# A minibinder against a stress responsive alpha/beta barrel protein

The target was a stress responsive alpha/beta barrel protein from Bacteroidia. Its binding site consisted mainly of a helical surface, together with nearby strand residues.

Target sequence: MIKHIVLFKFKEDLPAAEKKSKSEKIKAELEGLINKVETLRKMEVGININPDEDYDLSLVSEFDNMEGLKAYAVHPDHVKAGAGIREILEKRACVDYEV

Starting minibinder, 74 residues: MSLLERIFERLIDFLLGYAGYDVYRIYAAFMVILAIHRYAARRVEETGSEGARQLKRKAERAMDILRRRSGARQ

Folding the sequences together gives this model.
């Protein structure tokens, strides 16, 4: 099993109300990929509630192997979701590890 | 390199051309090339043949090309 974890920080100039609405939309869209991406085993998106922490969203996902993760990366629905996120994204951090 | 390995290399080249920059064609091509990669990887483990290693590397490079075309560098 491969765990794929991503942290997203939105651009600083995004208004707080827009950060909230975009977070909710992105969470729904990314979690909905569980029904569209055949190699995706688990998907959870968390919205940060701690004002002392810098990142806005977390994505926690699982795949059987790295091949499944790579197929997810090129999947049309993932590519579409990723394009929307990149429009408002300041920085991204990622770790992939075996469990 | 065996005849089957040559056929698979030509199929990879065709799929790269077929895919272009269309996200649906890219995914379809990627999944076929992934199957070729699995075959080649199994042949490397079973035989250690240089032909199988070449096919495996070609499949890997092709999948990387398709990821770049898709904008999937997340």
């Amino acid at each position: 099993m491969i765990k794929h974890i991503v942290l997203f920080k939105f651009k600083e100039d995004l208004p707080a109300a827009e950060k909230k609405s975009k977070s909710e939309k992105i969470k729904a869209e990314l979690e909905g990929l569980i029904n569209k991406v055949e190699t995706l085993r688990k998907m959870e998106v968390g919205i940060n509630i701690n004002p002392d922490e810098d990142y806005d969203l977390s994505l926690v996902s699982e795949f059987d192997n790295m091949e499944g993760l790579k197929a997810y990366a090129v999947h049309p629905d993932h590519v579409k979701a990723g394009a929307g996120i990149r429009e408002i994204l300041e920085k991204r951090a990622c770790v992939d590890y075996e469990v | 390199m065996s005849l089957l390995e040559r056929i698979f290399e030509r199929l990879i080249d065709f799929l790269l051309g077929y895919a272009g920059y269309d996200v649906y064609r890219i995914y379809a091509a990627f999944m076929v090339i992934l199957a070729i990669h699995r075959y080649a990887a199994r042949r490397v483990e079973e035989t250690g043949s240089e032909g199988a290693r070449q096919l495996k590397r070609k499949a890997e490079r092709a999948m990387d090309i398709l990821r770049r075309r898709s904008g999937a560098r997340q």

All structures and effects on binding described here were computed, not measured. Each variant was made from the current lead, the best design up to that point, and compared with it.

## The second helix and the tail

Binder Arg38, in the second helix, formed a salt bridge with target Glu67. With the substitution of arginine 38 to histidine, predicted binding was essentially unchanged, and the starting design remained the lead. Histidine made no steady target contact, suggesting that the salt bridge had contributed little.

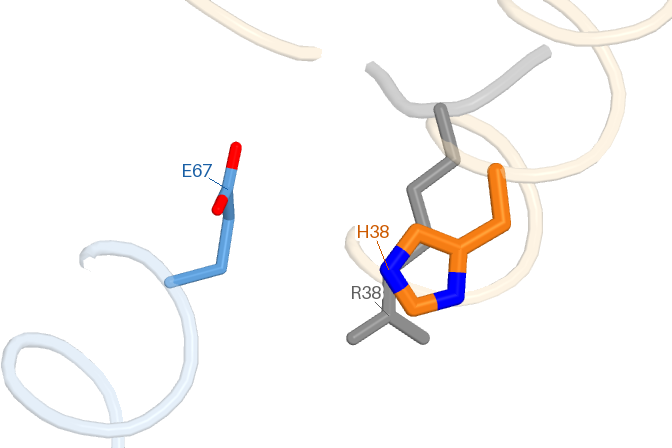
Arginine 38 to histidine, with the old side chain in gray, the new one in orange and target Glu67 in blue. Here and below, any dashes link polar atoms that lie close in one sampled model; the description keeps to bonds found in a majority of the models.

Phenylalanine 30 to isoleucine replaced a ring on the same helix that rested against target Lys70, Ala71 and Val74. This was predicted to diminish binding greatly. No reliable model of the complex emerged, so contacts could not explain the loss, although isoleucine may have covered this patch less well than the ring.

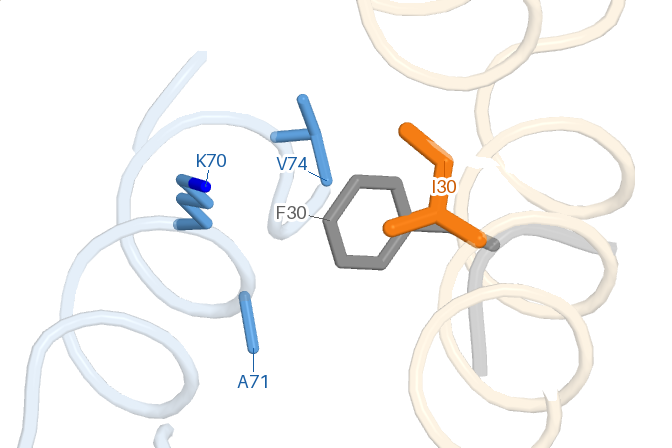
Phenylalanine 30 to isoleucine, shown with target Lys70, Ala71 and Val74.

The next variant combined tyrosine 18 to tryptophan, phenylalanine 30 to valine and glutamine 74 to glutamate. Binder Tyr18, in the first helix, had no steady target contact, Phe30 covered the patch just described, and the backbone of the C-terminal Gln74 hydrogen-bonded to target Arg92. Predicted binding was improved, and all three substitutions were carried forward.

Binder Trp18 stayed off the target, and Val30 touched only target Val74. The new Glu74 lay against target Phe8 and His78, its backbone hydrogen-bonding to His4, Tyr72 and His78, while binder Arg73 took over the backbone bond to target Arg92. Better anchoring of the tail plausibly drove the gain, but no substitution was isolated.

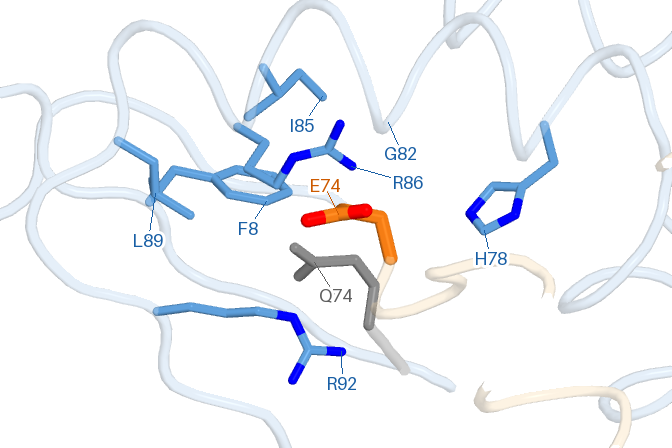
Glutamine 74 to glutamate, with target residues including Phe8, His78, Arg86 and Arg92.

Valine 23 to aspartate, tyrosine 24 to glutamate and alanine 72 to glycine were tried together. Binder Val23 and Tyr24, in the second helix, had touched target Pro76, while Val23 and the tail's Ala72 met target Val79. Predicted affinity fell sharply. Both acidic residues still reached Pro76, but binder Asp23 lost target Val79, and Gly72 only grazed the target. A charge beside this nonpolar patch and a more flexible tail may both have been costly.

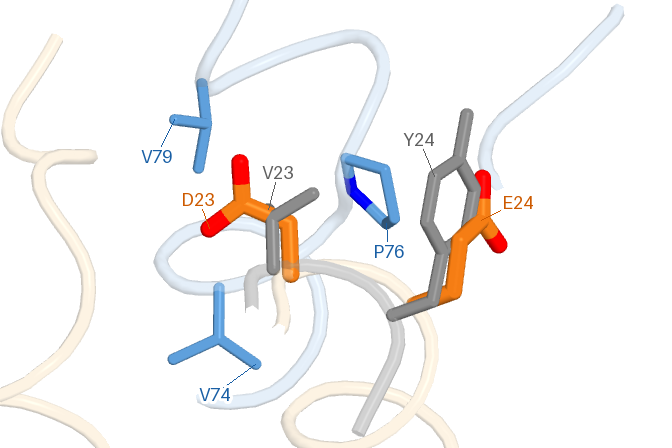
Valine 23 to aspartate and tyrosine 24 to glutamate, with target Val74, Pro76 and Val79.

Another variant carried tyrosine 24 to phenylalanine, arginine 38 to valine and alanine 72 to tyrosine, replacing residues that contacted target Pro76, Glu67 and Val79, respectively. The combination was computed to be highly unfavorable. The binder could not be placed with confidence, so crowding by the much larger residue at position 72 was only a possible cause.

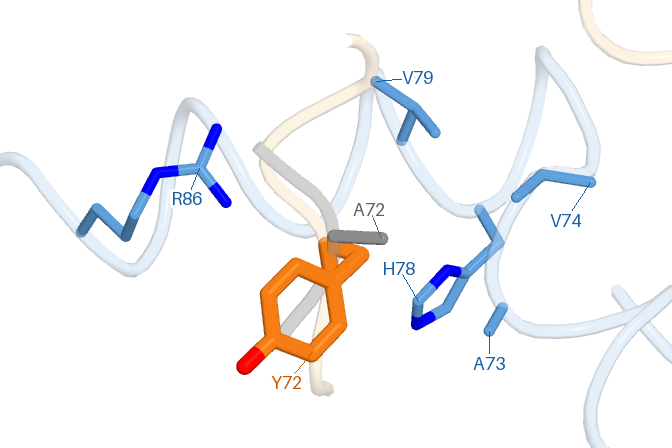
Alanine 72 to tyrosine, shown with target Ala73, Val74, His78, Val79 and Arg86.

## The surface around target Lys70 and Val74

Tyrosine 24 to glutamate was then combined with arginine 67 to tyrosine and alanine 72 to serine. Binder Tyr24 had rested on target Pro76, Arg67 in the third helix had only brushed target Val74, and Ala72 had met target Val79. This variant was a better predicted binder and became the current lead.

Binder Glu24 kept the proline contact, and Tyr67 settled against target Lys70 and Ala73. Binder Ser72 touched target His78 and Val79 and hydrogen-bonded to Arg86 and, backbone to backbone, to Ala73. Binder Arg38 switched its salt bridge from target Glu67 to Glu38. The ring's packing and the serine's bonds probably helped, though their shares were unknown. Evidently glutamate at position 24 could be tolerated.

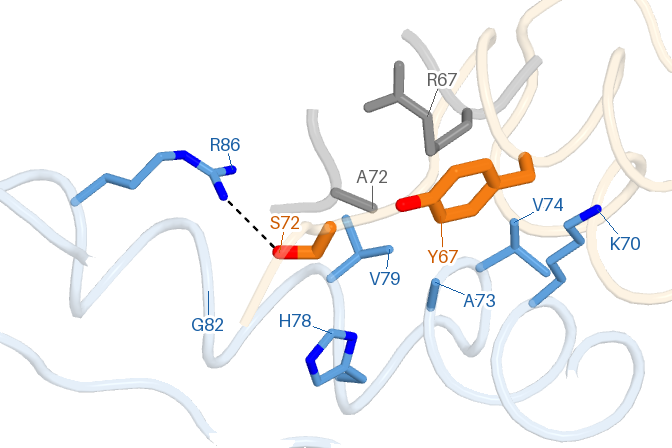
Alanine 72 to serine and arginine 67 to tyrosine, with target residues including Lys70, Ala73, His78, Val79 and Arg86.

Valine 30 to phenylalanine restored the original residue where valine now touched target Ala71 and Val74. It was predicted to boost binding, and this variant became the current lead. The ring reached target Lys70 as well, probably filling the patch more completely. The tail also adjusted: binder Ser72 traded its hydrogen bonds with target Ala73 and Arg86 for one with His78, and binder Glu74 came to rest against Arg86.

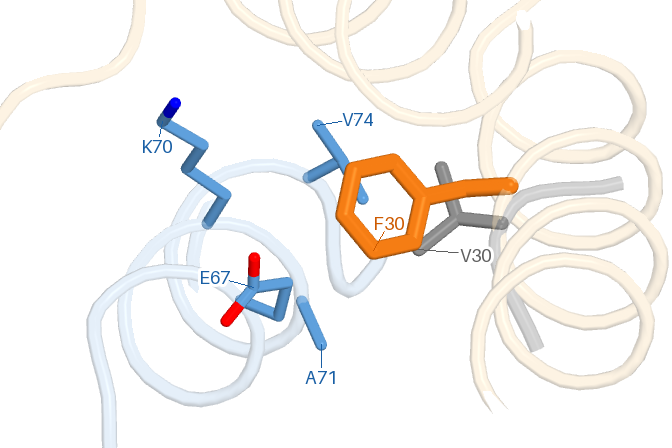
Valine 30 to phenylalanine, with target Glu67, Lys70, Ala71 and Val74.

## The edges of the helical site and the contact with target Arg92

Glutamate 24 to alanine, histidine 37 to arginine and arginine 73 to leucine came next. The old residues had contacted target Pro76, Glu67 and, through the binder backbone, Arg92, respectively. Predicted binding was greatly reduced. Binder Arg37 gained a salt bridge with target Glu67 and Leu73 kept the backbone bond, but Ala24 scarcely reached the proline, and the tail lost packing against target Val79 and Arg86. Those losses may have outweighed the new charge pair.

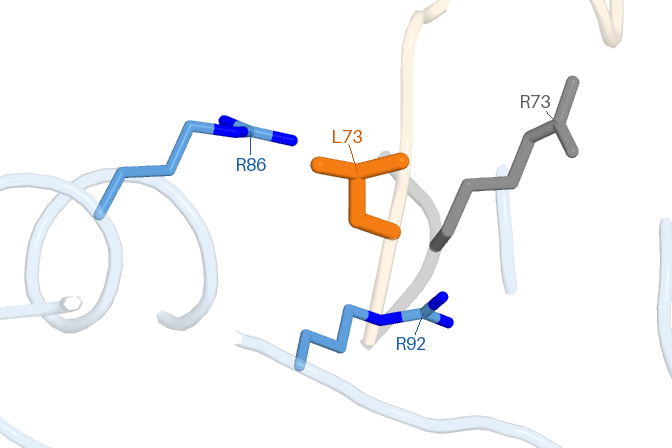
Arginine 73 to leucine, with target Arg86 and Arg92.

Glutamate 24 to tryptophan, methionine 31 to tyrosine and leucine 66 to tryptophan introduced aromatic rings where the binder had touched target Pro76, Glu38 and, faintly, Val74. Predicted affinity fell. Binder Tyr31 additionally reached target Thr39 and Ser72 regained its earlier hydrogen bonds, but neither tryptophan found a new partner. Binder Val23 lost target Val79, while Tyr27 and Ser70 lost target Val74, suggesting that the extra bulk disturbed the existing fit.

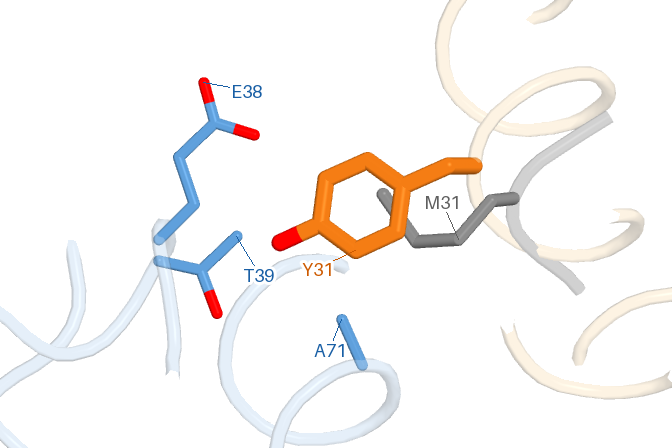
Methionine 31 to tyrosine, with target Glu38, Thr39 and Ala71.

A further variant joined phenylalanine 30 to tyrosine, serine 70 to phenylalanine and arginine 73 to leucine. Binder Phe30 had covered target Lys70, Ala71 and Val74, Ser70 had touched that same valine, and Arg73 had bonded to target Arg92. It was a far poorer predicted binder.

Binder Tyr30 added a hydrogen bond to the backbone of target Glu67, and Leu73 added packing against target His4 and Leu69. However, binder Phe70 moved onto target Val79, while Ser72 lost that contact and its bond to target His78. The ring at position 70 may have displaced the tail.

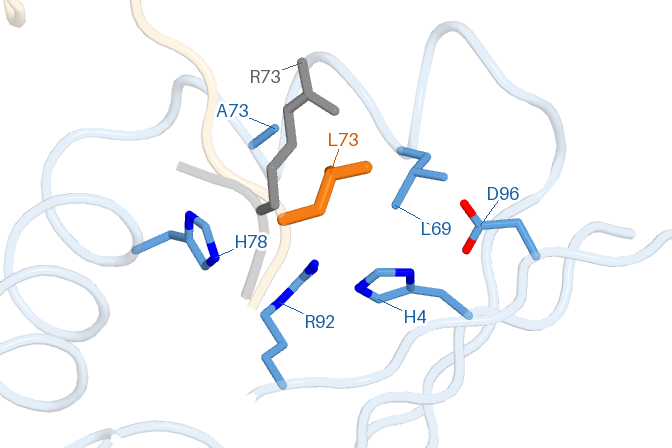
Arginine 73 to leucine, with target residues including His4, Leu69 and Arg92.

Glutamate 24 to aspartate, tyrosine 27 to glutamine and arginine 73 to lysine were made together. Binder Glu24 had touched target Pro76, Tyr27 had spanned target Val74, His75 and Pro76, and Arg73 had supplied the backbone bond to target Arg92. The set was computed to be strongly unfavorable. Binder Lys73 preserved that bond, but Gln27 reached only the proline, which Asp24 hardly touched. Losing the broad aromatic surface was a likely contributor.

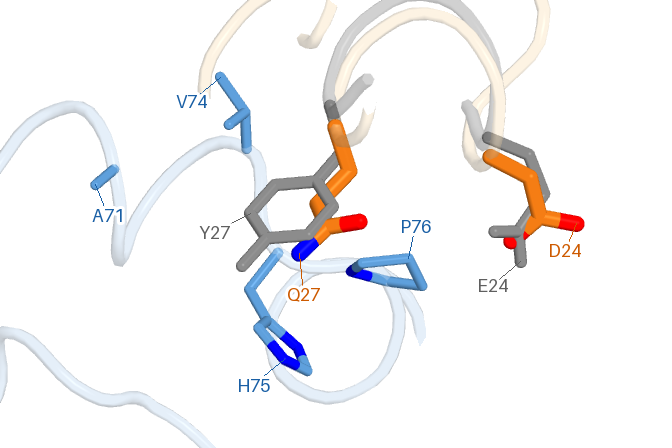
Tyrosine 27 to glutamine and glutamate 24 to aspartate, with target Ala71, Val74, His75 and Pro76.

## The third helix and the pocket around the C terminus

The next substitutions were isoleucine 26 to tyrosine, glutamate 60 to aspartate and glutamate 74 to aspartate. Binder Ile26 had touched target Val74, and Glu60 had sat near the similarly charged target Glu67. Binder Glu74 had lain against target Phe8, Gly82 and Arg86, forming a salt bridge with the arginine. Predicted affinity fell steeply.

Binder Tyr26 made only glancing contact, and Asp60 left the like charges close together. Binder Asp74 kept its backbone bonds but lost target Gly82 and Arg86, pairing with Arg92 instead. Aspartate may have been too short to span the pocket as glutamate did.

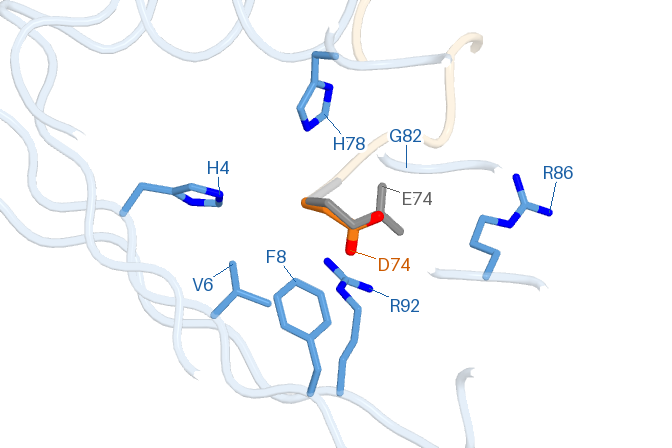
Glutamate 74 to aspartate, with target residues including His4, Phe8, Gly82, Arg86 and Arg92.

Glutamate 24 to glutamine, methionine 63 to valine and arginine 73 to leucine altered the partners of target Pro76, Glu67 and Arg92, respectively. Together they were predicted to diminish binding substantially. Binder Gln24 and Leu73 retained their contacts, but Val63 and His37 no longer reached target Glu67, and Ser72 left target Val79. Lost packing could account for this. Every variant with Leu73 had lost the serine's contact with Val79, although leucine had not been tested alone.

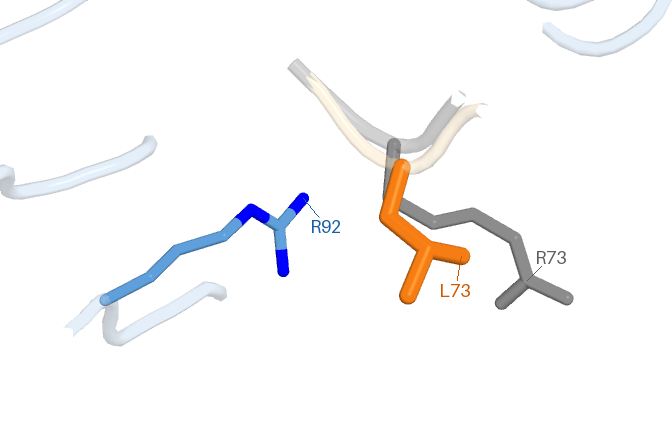
Arginine 73 to leucine, with target Arg92.

Serine 70 to arginine changed only a small third-helix residue that touched target Val74. Predicted binding was reduced. The arginine reached both target Ala73 and Val74, yet binder Ser72 lost its hold on target His78 and Val79, and Arg73 lost its bond to target Arg92. As with phenylalanine, a large side chain here seemed to unsettle the tail.

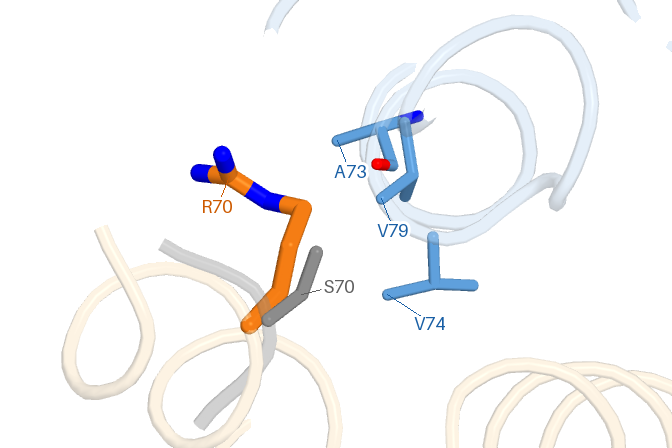
Serine 70 to arginine, with target Ala73, Val74 and Val79.

Glutamate 24 to isoleucine, phenylalanine 30 to isoleucine and tyrosine 67 to glutamate replaced a partner of target Pro76 and both rings that lay against target Lys70. The result was a much poorer predicted binder. No dependable binding geometry was found, leaving the cause open, though the result agreed with that for isoleucine alone at position 30.

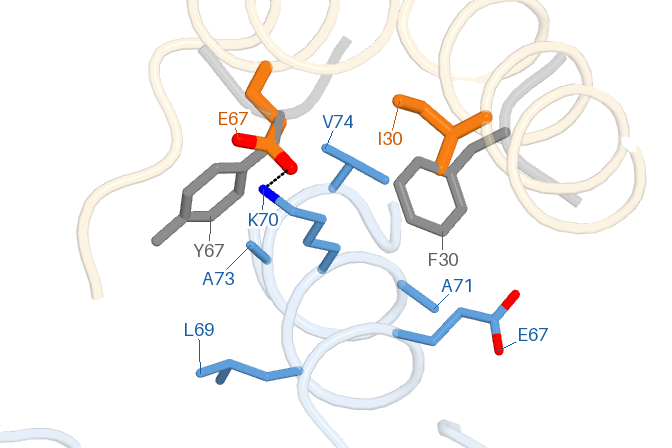
Tyrosine 67 to glutamate and phenylalanine 30 to isoleucine, shown with target residues including Lys70, Ala71, Ala73 and Val74.

Leucine 66 to lysine, serine 72 to glutamate and glutamate 74 to proline followed. Binder Leu66 had skimmed target Val74, Ser72 had engaged target His78 and Val79, and Glu74 had occupied the pocket. Predicted affinity fell markedly. Binder Lys66 remained peripheral, Glu72 had no lasting contact, Pro74 touched only target Ile85, and Arg73 lost its bond to target Arg92. The loss of nearly all the tail's anchoring was the likely reason.

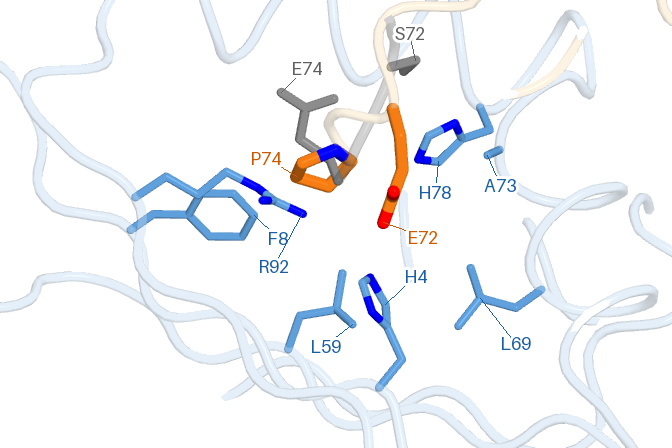
Glutamate 74 to proline and serine 72 to glutamate, with target residues including His4, Phe8, His78 and Arg92.

Binder Tyr67 rested on target Lys70 and Ala73. When tyrosine 67 to aspartate was tried alone, predicted binding was greatly reduced. Aspartate still touched the lysine but lost the alanine, and binder Glu74 lost its packing against target Arg86. Despite the lysine's positive charge, this spot appeared to prefer a broad ring to a short acid.

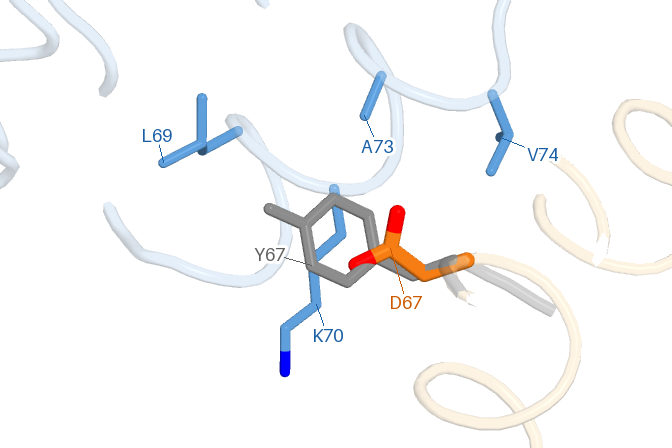
Tyrosine 67 to aspartate, with target Leu69, Lys70, Ala73 and Val74.

Valine 23 to methionine, phenylalanine 30 to tryptophan and glutamate 74 to leucine changed the residues facing target Pro76 and Val79, the patch around target Ala71, and the pocket, respectively. This was computed to be very unfavorable. The modelled complex was too uncertain to interpret, although leucine could not have kept the salt bridge to target Arg86.

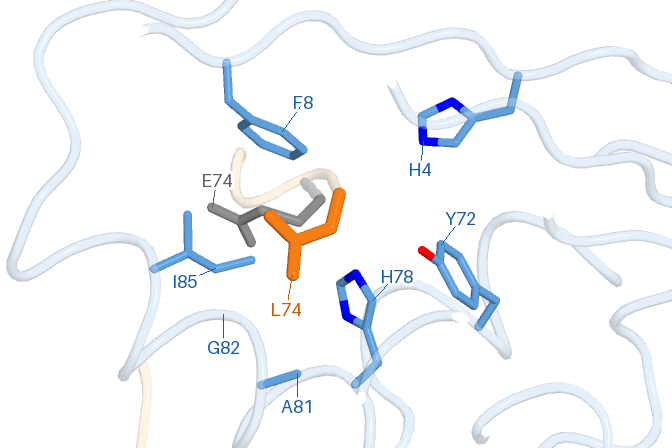
Glutamate 74 to leucine, shown with target residues including His4, Phe8, Tyr72, His78 and Ile85.

Phenylalanine 30 to tyrosine was also combined with serine 70 to alanine and glutamate 74 to glutamine. Binder Phe30 and Ser70 had both touched target Val74, while Glu74 had paired with target Arg86 and bonded through its backbone to target His4 and Tyr72. The variant was a poorer predicted binder.

Binder Tyr30 again bonded to the backbone of target Glu67, and Ala70 kept the valine contact. Binder Gln74, however, held only target Arg86, with a hydrogen bond in place of the salt bridge, and binder Ser72 and Arg73 lost their contacts. Removing the negative charge may have loosened the whole tail.

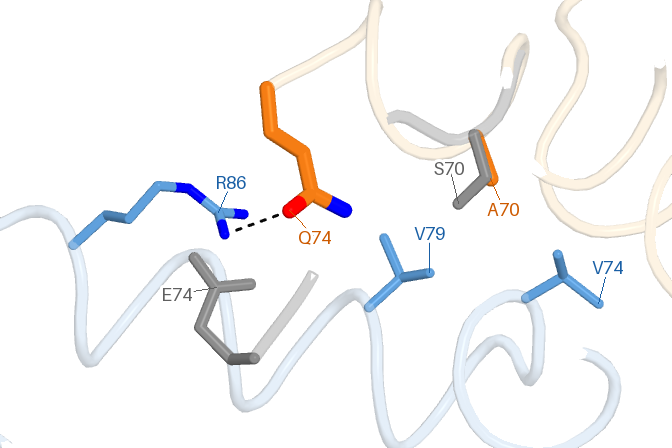
Glutamate 74 to glutamine and serine 70 to alanine, with the old binder superimposed on the new pose beside target Val74, Val79 and Arg86.

## The whole interface

The best design overall was the variant that restored Phe30. It was a far better predicted binder than the starting design, and its interface was modelled with confidence. It carried tyrosine 18 to tryptophan, tyrosine 24 to glutamate, arginine 67 to tyrosine, alanine 72 to serine and glutamine 74 to glutamate.

Final sequence: MSLLERIFERLIDFLLGWAGYDVERIYAAFMVILAIHRYAARRVEETGSEGARQLKRKAERAMDILYRRSGSRE

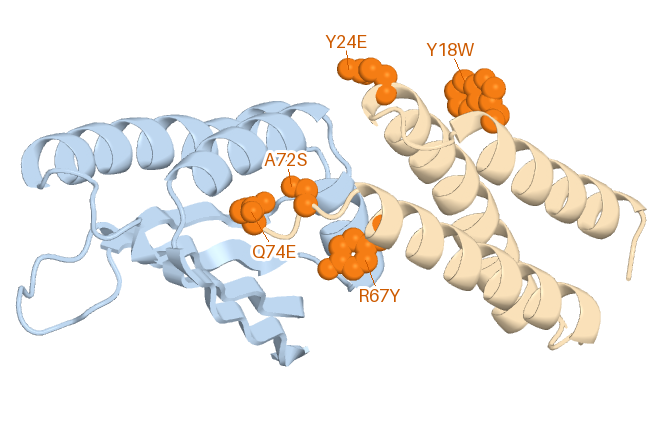
The final complex, with the target in pale blue, the binder in pale orange and the side chains that differ from the start as orange spheres.

On the helical surface, the predictions favored aromatic rings: binder Phe30 against target Lys70, Ala71 and Val74, binder Tyr67 against target Lys70 and Ala73, and binder Tyr27 across target Val74, His75 and Pro76. Single substitutions supported the first two directly. Binder Val23 and Ile26 added nonpolar packing beside them, whereas the starting salt bridge from Arg38 appeared dispensable.

In the tail, the predictions favored glutamate at binder position 74, apparently for having both the length and the charge to lie against target Phe8 and pair with Arg86. They also favored small serines at positions 70 and 72 and keeping Arg73, though only position 70 was tested alone. They disfavored isoleucine or valine at binder position 30, an acid at 67 and bulk at 70. Less certainly, because the substitutions came in combinations, they disfavored a shorter or uncharged residue at 74 and large rings added at the edges of the site.